A series of antibody Fv variants against the chaperone NapD

The target was the chaperone NapD from Pseudovibrio: MRNATAVEREEPAGVWHISSVLIQAIPEKREQVCAAIEQMPSAEIADVPDTEKIIVTLETTSERDIANALTEIQKMDHVITASLIFHQTDTTDLNSIVISDQGDIQPEGTCS

The starting binder was an antibody Fv: VH: QVQLQESGAGLVKPSETLSLTCGVAGGLKSGYFYSWIRQPPGKGLEWIGEILASGITNYNPSLKSRVTISVDTSKSQFSLKLSSVTAADTAVYYCARDSDEAPSVNPFAYWGQGTLVTVSS VL: DIQMTQSPSILSASVGDRVTITCRASQSILFLLAWYQQKPGKAPTLVIYDASNLQSGVPSRFSGTESGTEFTLTISSLQPDDFATYYCQQYFNTPLTFGQGTKLEIK

This is the structural model for those sequences.
Amino acid sequence: MRNATAVEREEPAGVWHISSVLIQAIPEKREQVCAAIEQMPSAEIADVPDTEKIIVTLETTSERDIANALTEIQKMDHVITASLIFHQTDTTDLNSIVISDQGDIQPEGTCS
Amino acid sequence: QVQLQESGAGLVKPSETLSLTCGVAGGLKSGYFYSWIRQPPGKGLEWIGEILASGITNYNPSLKSRVTISVDTSKSQFSLKLSSVTAADTAVYYCARDSDEAPSVNPFAYWGQGTLVTVSS
Amino acid sequence: DIQMTQSPSILSASVGDRVTITCRASQSILFLLAWYQQKPGKAPTLVIYDASNLQSGVPSRFSGTESGTEFTLTISSLQPDDFATYYCQQYFNTPLTFGQGTKLEIK
């Protein structure tokens, strides 16, 4: 029985998660790892600081999506380790924004 | 059904190398971490390290200088070597596999029965 | 490394009691925490995964909750089979780390 874990852990609407992942990859295969990461819709390569490291930014709407992305990266061919090194939530409740005919649109939420 | 079984010598002399093998019924599968975990008598659990079927390893930094984990996919086995052992390495050694395929799956759903290794001075 | 601190170290209880074991992580681990039960001479067995999900075959009297970095295992009505040592374990980042254990004993 595959799990109900994603169903049981719902995030409120308008919650964004910005995360950074430090990846250690086999140096000779780093380009292949980068290519695989580029196939991931929520991930973006932020930096390649040396021959074996890749820094990836994740933008997701739930903690489950962070965990899923991290696990996917950890299990990629040629990935030695992947660690979450930064995580920040930004709460914006788009459903609470009242849009008048000519009124301002002011999303609630800030990066903390 | 996944079943794991440890084997190897139960007595190792100080300064020698502890060597264990874990047989994995059903074979080693890509996308799963295979781990060694130990427990000194009457004490807690310590993760030693992990390996993928591809041969990629990750070790506990506290043990990294002495640990080698390897895989033999043709024999459906993975192995632990721990060099330069002392009495502090006396423990029950377990092999384990993480849960099934979904990304947020459980860490260690499958454990071997464990094998006691004694380092006798 | 992420340290996992369990309390209490030893818990004495009677059949029928509601018991609670706590585990605290030294940093955020999201929901990536498991609880294991271990009986003497046996391998650990998985009880709870992802902080609150019951492993298949585990009785419904077991439950897990989280609040921030604090995680709780609860047994709502203790049965004789539940006397064991319990470990929490994080799988957020390597090295994977366990709490020091809570021994649940007959009072």

The site combined a helical stretch of NapD from Glu63 to Lys75, the loop that follows it, and strand residues from Ile80 to His87. The heavy chain met Asn68, Thr71, Gln74 and Lys75, along with a patch formed by Ile26, His78, Ile80 and Thr81. The light chain covered the helix around Glu63, Arg64, Ile66 and Ala67, and the strand at Ser83 and Leu84.

Binder residues carry the prefix H: or L: for the heavy or light chain and are numbered sequentially along each; residues without a prefix belong to NapD. All structures and effects on binding described here were computed by a predictive model, and none was measured in a laboratory. Each candidate was made from, and compared with, the parent sequence, meaning the best design up to that point.

Candidate 1 carried H:p.Asp98Ser + H:p.Pro103Asp in CDR-H3. H:Asp98 had formed a salt bridge with Lys75, and the backbone of H:Pro103 a hydrogen bond to Thr71. Predicted binding was weaker, and the edits were dropped. The complex could not be modelled reliably. Removing the charge pair or the stiffness of proline may have unsettled the loop, but the two effects were not separated.

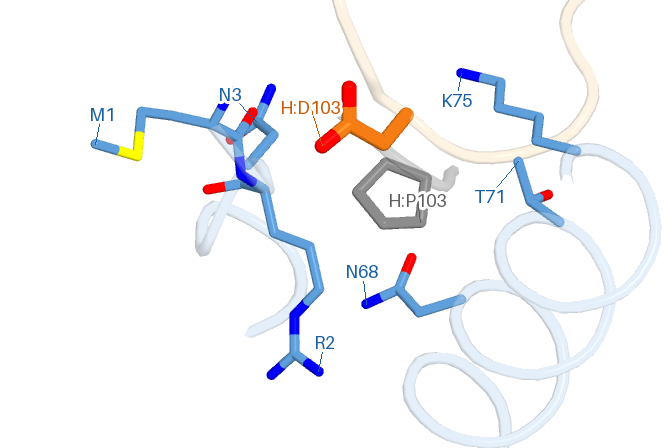
H:p.Pro103Asp with the old side chain in gray, the new one in orange, and NapD residues including Asn68, Thr71 and Lys75 in blue. These views use one predicted model apiece and draw its polar contacts as dashes; some don't hold up in repeat predictions, and the text doesn't count them.

Candidate 2 introduced L:p.Asn93Asp in CDR-L3, where the asparagine had rested against Ser83 and hydrogen-bonded to the Leu84 backbone. The result was a predicted loss, so asparagine stayed. No trustworthy pose emerged. Aspartate has nearly the same shape but is charged and lacks the amide hydrogen-bond donor, which probably made it a poorer partner for the backbone.

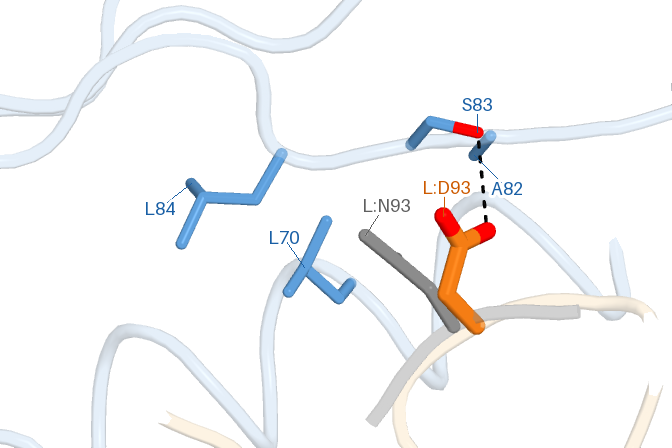
L:p.Asn93Asp beside NapD Leu70, Ala82, Ser83 and Leu84.

Candidate 3, H:p.Ser104His, replaced a CDR-H3 serine that had hydrogen-bonded to Asn68. It was predicted to bind more weakly and was set aside. Its placement on NapD was uncertain; the larger ring may have been unable to reproduce the short reach of the hydroxyl.

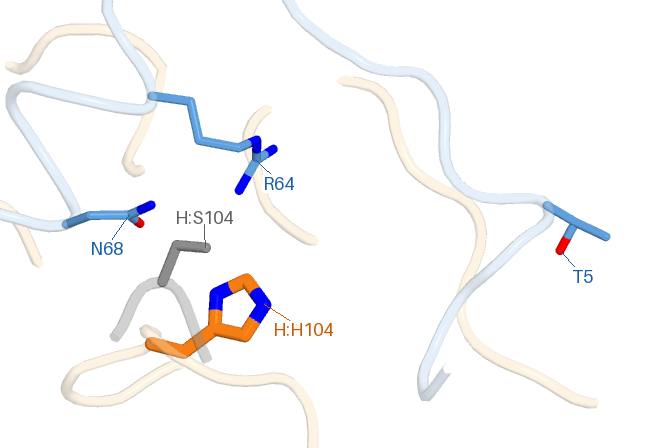
H:p.Ser104His with NapD Thr5, Arg64 and Asn68.

Candidate 4 bore H:p.Phe33Ala in CDR-H1, where the ring had lain against Gln74 and Lys75. A predicted loss followed, and the parent sequence stood. No dependable new contacts could be assigned, but a methyl group would be expected to cover much less of these long side chains than a phenyl ring.

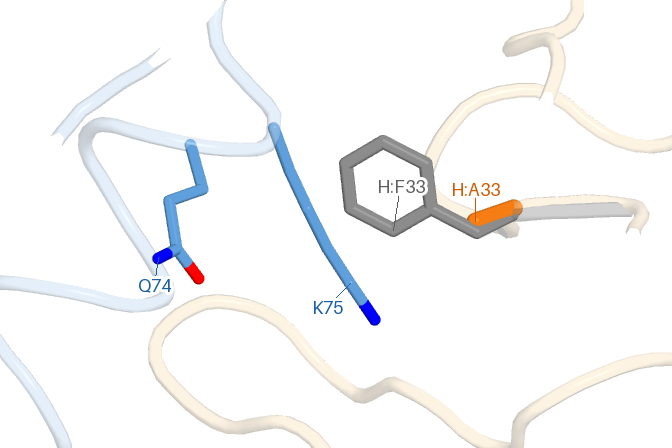
H:p.Phe33Ala laid onto the parent's pose, with NapD Gln74 and Lys75.

Candidate 5 carried H:p.Leu52Arg in CDR-H2, where leucine had only grazed Gln74. Predicted binding was far stronger, and this became the parent sequence. The arginine hydrogen-bonded to the backbone of Lys75, Met76 and Val79 and lay along Lys75, while the salt bridge from H:Asp98 to Lys75 disappeared. The end of a helix exposes carbonyl oxygens, and a long side chain tipped with positively charged donors probably satisfied them as leucine could not.

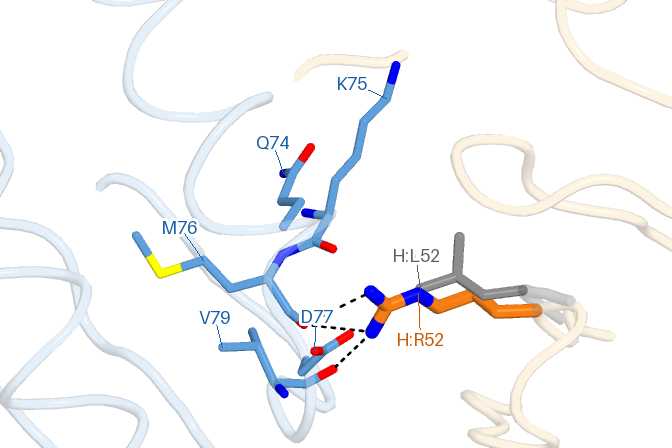
H:p.Leu52Arg with NapD Gln74, Lys75, Met76, Asp77 and Val79.

Candidate 6 placed L:p.Ser52Asp in CDR-L2, at a serine with no lasting contact with NapD. Binding was predicted to be weaker, and the edit was not kept. The aspartate likewise found no steady partner, so the contacts did not explain the loss.

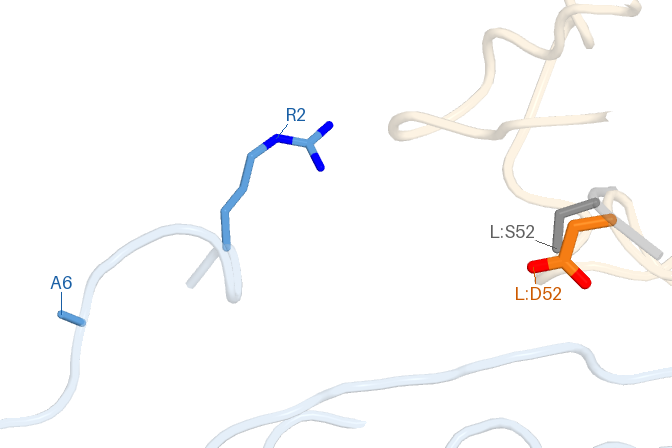
L:p.Ser52Asp with NapD Arg2 and Ala6.

Candidate 7 combined L:p.Leu54Ile + L:p.Phe92Val. L:Leu54 in CDR-L2 had made no consistent contact, whereas L:Phe92 in CDR-L3 had leaned on Leu84. The pair brought a predicted gain, and both edits entered the parent sequence. Valine still met Leu84, L:Leu30 gained contact with Ala67 and Leu84, and L:Asn93 also settled against Leu84. The smaller side chain may have let its neighbours close around this hydrophobic spot, although neither edit was tested alone.

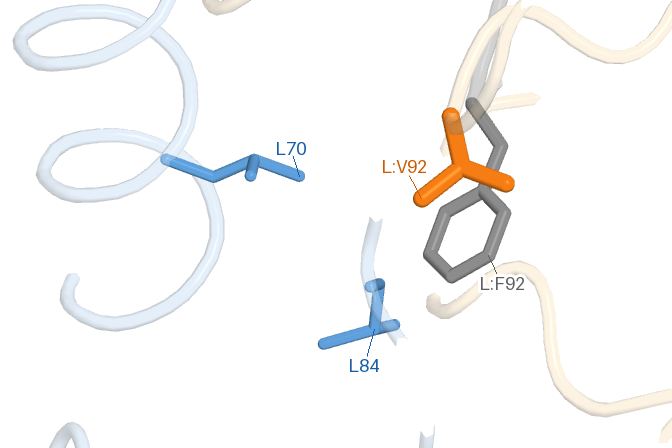
L:p.Phe92Val beside NapD Leu70 and Leu84.

Candidate 8 applied L:p.Ser52Asp to the new parent sequence, in which the serine still had no regular partner. Predicted binding was essentially unchanged, and serine was retained. Aspartate did not engage NapD, and the backbone hydrogen bond from H:Gly31 to Lys75 was lost. Set beside candidate 6, this suggested that the earlier penalty was not a fixed property of the edit.

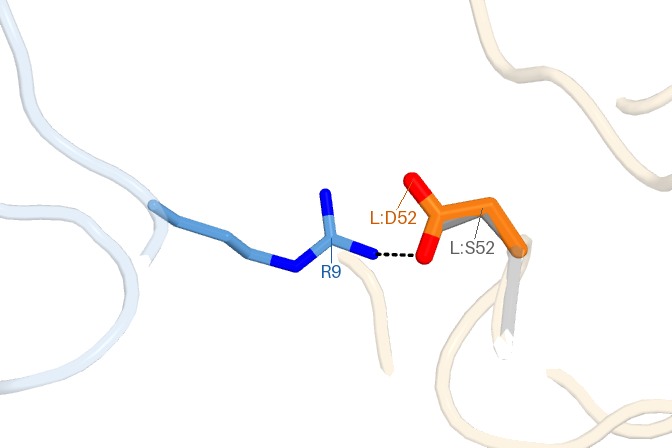
L:p.Ser52Asp with NapD Arg9, the parent laid onto the new pose.

Candidate 9 joined L:p.Asp50Gly + L:p.Val92Tyr. The CDR-L2 aspartate had formed a salt bridge with Arg64, and the valine had touched Leu84. The predicted loss was large, and both edits were discarded. Glycine made no stable contact, while tyrosine still reached Leu84 in a shifted pose. H:Asp98 regained its bridge to Lys75, but H:Ile56 parted from Ile80, H:Asn58 from Thr81 and L:Leu30 from Glu63. The missing charge pair, the return of a bulky ring, or both may have displaced the binder.

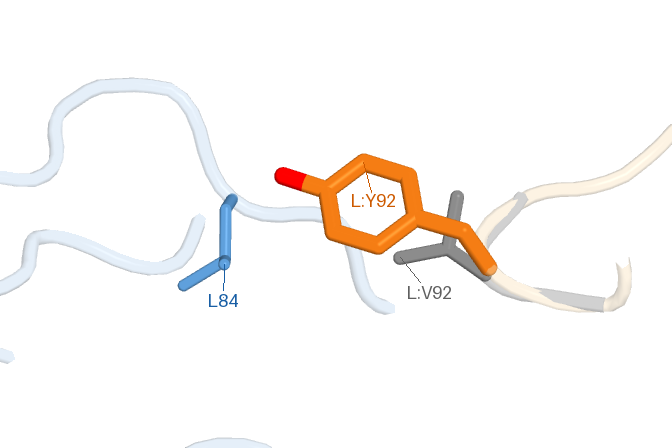
L:p.Val92Tyr with NapD Leu84, the parent laid onto the new pose.

Candidate 10 carried H:p.Thr57Ala + L:p.Asn53Ile, at CDR-H2 and CDR-L2 residues that had merely brushed Ile80 and Arg64, respectively. Predicted binding stayed level, and neither edit was adopted. Alanine remained at the fringe of Ile80 and isoleucine had no persistent contact, as might be expected of peripheral positions.

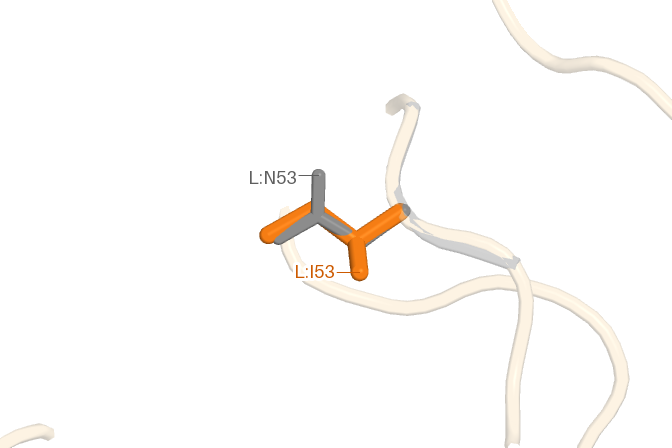
L:p.Asn53Ile, the parent laid onto the new pose, with no NapD residue near enough to draw.

Candidate 11 paired L:p.Leu30Tyr + L:p.Asn93Asp. L:Leu30 in CDR-L1 had nestled among Glu63, Ile66, Ala67, Leu84 and His87; L:Asn93 had touched Ser83 and Leu84 and bonded to the Leu84 backbone. Predicted binding was much weaker, and the parent sequence was kept. Tyrosine preserved most of the packing and hydrogen-bonded to His87, while aspartate bonded to Ser83 but let go of Leu84. Also lost were the links from H:Gly31 to Lys75, L:Phe31 to Glu63 and L:Asp50 to Arg64. Candidate 2 made the aspartate a likely contributor, leaving the share of tyrosine unknown.

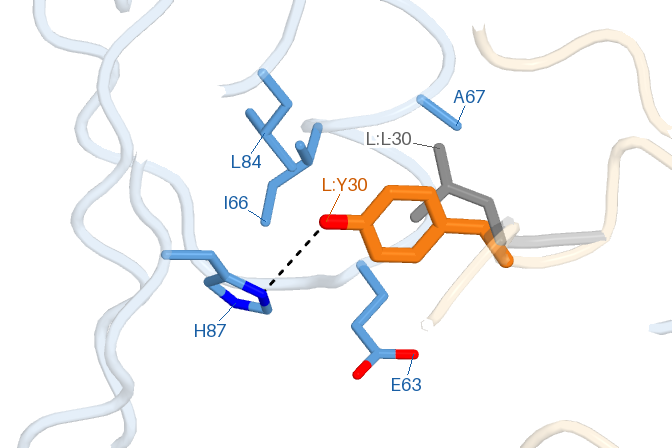
L:p.Leu30Tyr with NapD Glu63, Ile66, Ala67, Leu84 and His87, the parent laid onto the new pose.

Candidate 12 altered adjacent CDR-L1 residues with L:p.Leu30Ile + L:p.Phe31Arg. The leucine had spanned helix and strand, and the phenylalanine had covered Glu63, Arg64 and Ala67. There was no clear predicted gain or loss, so the edits went no further. Isoleucine kept the partners of leucine, whereas arginine gave up the ring's packing and sat near the like charge of Arg64. L:Ser28 gained contact with His87, and H:Gly31 lost its bond to Lys75. Keeping an aliphatic side chain at L:30 perhaps mattered more than keeping the ring beside it.

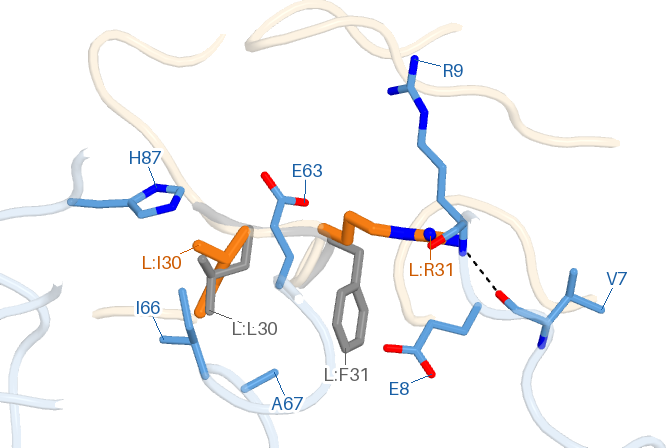
L:p.Leu30Ile + L:p.Phe31Arg with NapD residues including Arg9, Glu63, Ile66, Ala67 and His87, the parent laid onto the new pose.

Candidate 13 contained H:p.Val105Tyr + L:p.Phe31Glu. The CDR-H3 valine had scarcely reached Gln74, while the phenylalanine had lain over Glu63, Arg64 and Ala67. Predicted binding was comparable to that of the parent sequence, which remained in place. Tyrosine rested on Thr71 and Lys75; glutamate touched Glu63 and Arg64, forming a salt bridge with the latter. H:Arg52 gained packing against Lys75 but lost its bond to the Gln74 backbone, and L:Asp50 added packing against Arg64. Repulsion between the new glutamate and Glu63 may have helped offset the added contacts.

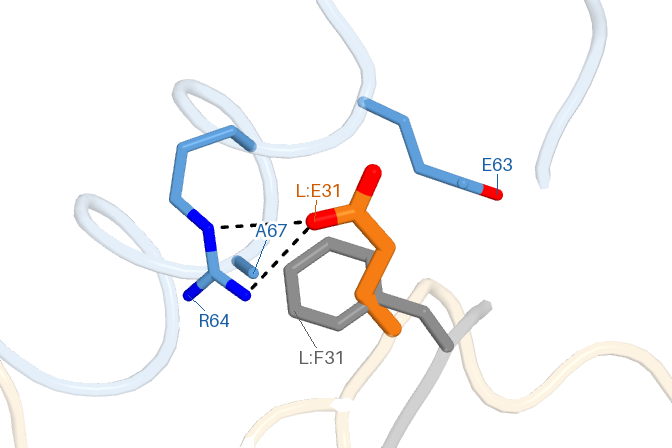
L:p.Phe31Glu with NapD Glu63, Arg64 and Ala67.

Candidate 14 carried H:p.Tyr32Leu + H:p.Thr57Ala. The CDR-H1 tyrosine had lacked a steady partner, and the threonine had skimmed Ile80. Predicted binding hardly moved, and the edits were not carried forward. Leucine likewise stayed out of the interface and alanine only skimmed Ile80, suggesting that neither side chain contributed much.

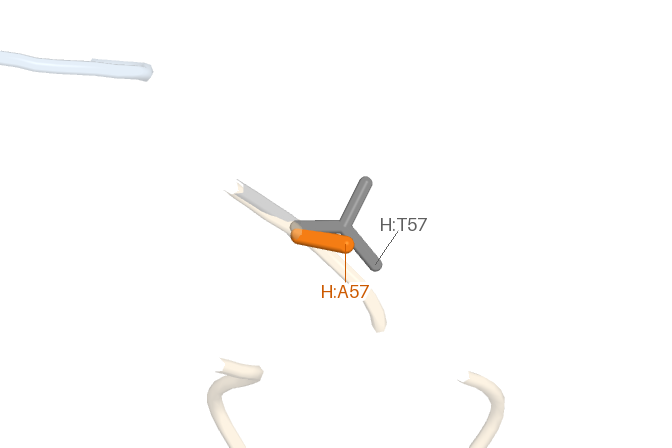
H:p.Thr57Ala, the parent laid onto the new pose, with no NapD residue close enough to show.

Candidate 15 combined H:p.Arg52Lys + L:p.Leu30Glu. In the parent sequence, the arginine had bonded to the backbone of Gln74, Lys75, Met76 and Val79, and the leucine had contacted Glu63, Ile66, Ala67, Leu84 and His87. A large predicted loss ruled the pair out. No reliable arrangement of the complex was obtained. Lysine keeps the charge but lacks the broad array of donors on arginine, and glutamate would bring a negative charge to a largely nonpolar patch beside Glu63. Either could have accounted for the result.

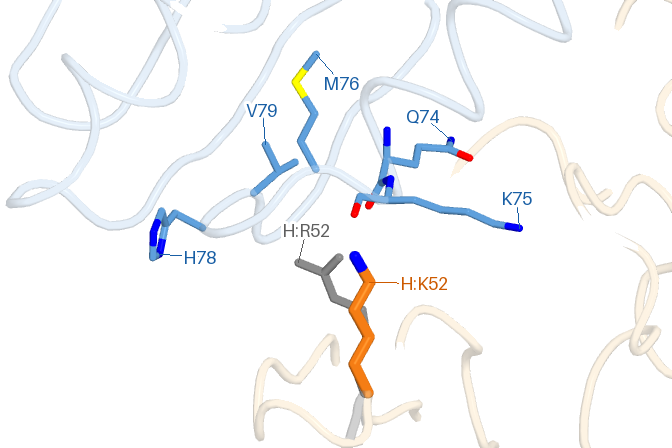
H:p.Arg52Lys laid onto the parent's pose, with NapD Gln74, Lys75, Met76, His78 and Val79.

Candidate 16 introduced H:p.Ser104Glu, at a serine that by then made only glancing contact with Thr71 and Lys75. Predicted binding was about the same, and serine stayed. Glutamate touched those residues just as lightly. The contrast with candidate 3 may have reflected the different side chain, or the fact that the serine no longer had a hydrogen bond to Asn68 to lose.

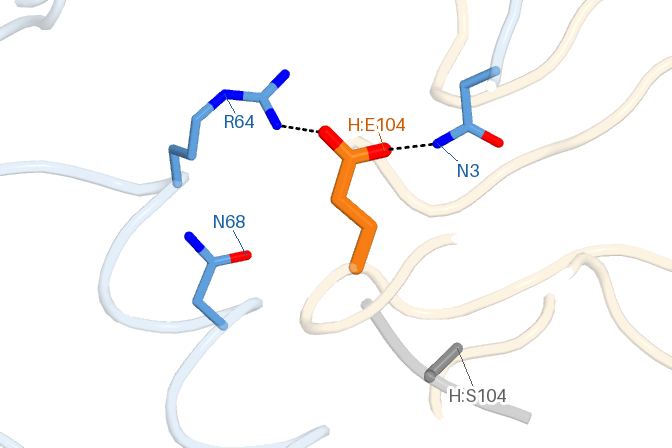
H:p.Ser104Glu with NapD Asn3, Arg64 and Asn68, the parent laid onto the new pose.

The best design overall was candidate 7, which differed from the start by H:p.Leu52Arg + L:p.Leu54Ile + L:p.Phe92Val. Its predicted binding was far stronger than that of the starting Fv, and its interface was modelled with confidence.

Its sequence was: VH: QVQLQESGAGLVKPSETLSLTCGVAGGLKSGYFYSWIRQPPGKGLEWIGEIRASGITNYNPSLKSRVTISVDTSKSQFSLKLSSVTAADTAVYYCARDSDEAPSVNPFAYWGQGTLVTVSS VL: DIQMTQSPSILSASVGDRVTITCRASQSILFLLAWYQQKPGKAPTLVIYDASNIQSGVPSRFSGTESGTEFTLTISSLQPDDFATYYCQQYVNTPLTFGQGTKLEIK

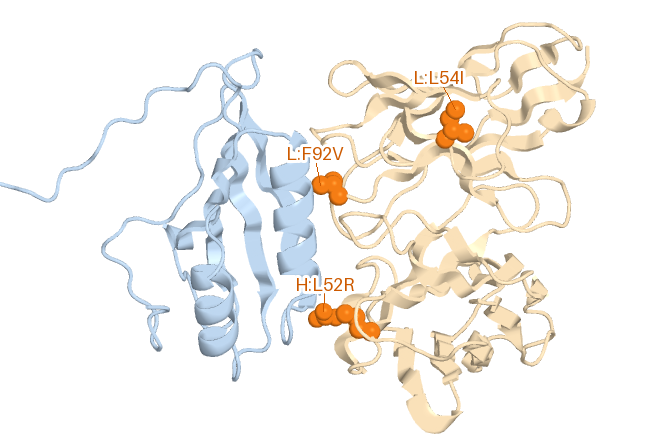
The whole final complex, with NapD in pale blue, the binder in pale orange and the side chains that differ from the start as orange spheres.

Against NapD, the predictions favored a binder that held both ends of the helical stretch and the strand alongside it. The clearest preference was for arginine at H:52, donating hydrogen bonds to the backbone of Gln74, Lys75, Met76 and Val79. Nearby, they favored the ring of H:Phe33 against Lys75. H:Ile56 on Ile26, His78 and Ile80, and H:Asn58 on Thr81, completed this side, although neither was varied.

On the light chain, the favored pattern was leucine or isoleucine at L:30, a compact hydrophobic residue such as valine at L:92 beside Leu84, a neutral amide at L:93 for the Leu84 backbone, and an acid at L:50 opposite Arg64. Of these, only the preference at L:93 rested on an isolated edit. The predictions argued against aspartate at L:93 and alanine at H:33 and, from paired edits with less certainty, against lysine at H:52, glycine at L:50, an acid at L:30 and aromatic bulk at L:30 or L:92. Edits at L:31 and at marginal positions such as H:32, H:57, H:105 and L:53 were tolerated in the combinations tried but brought no predicted gain.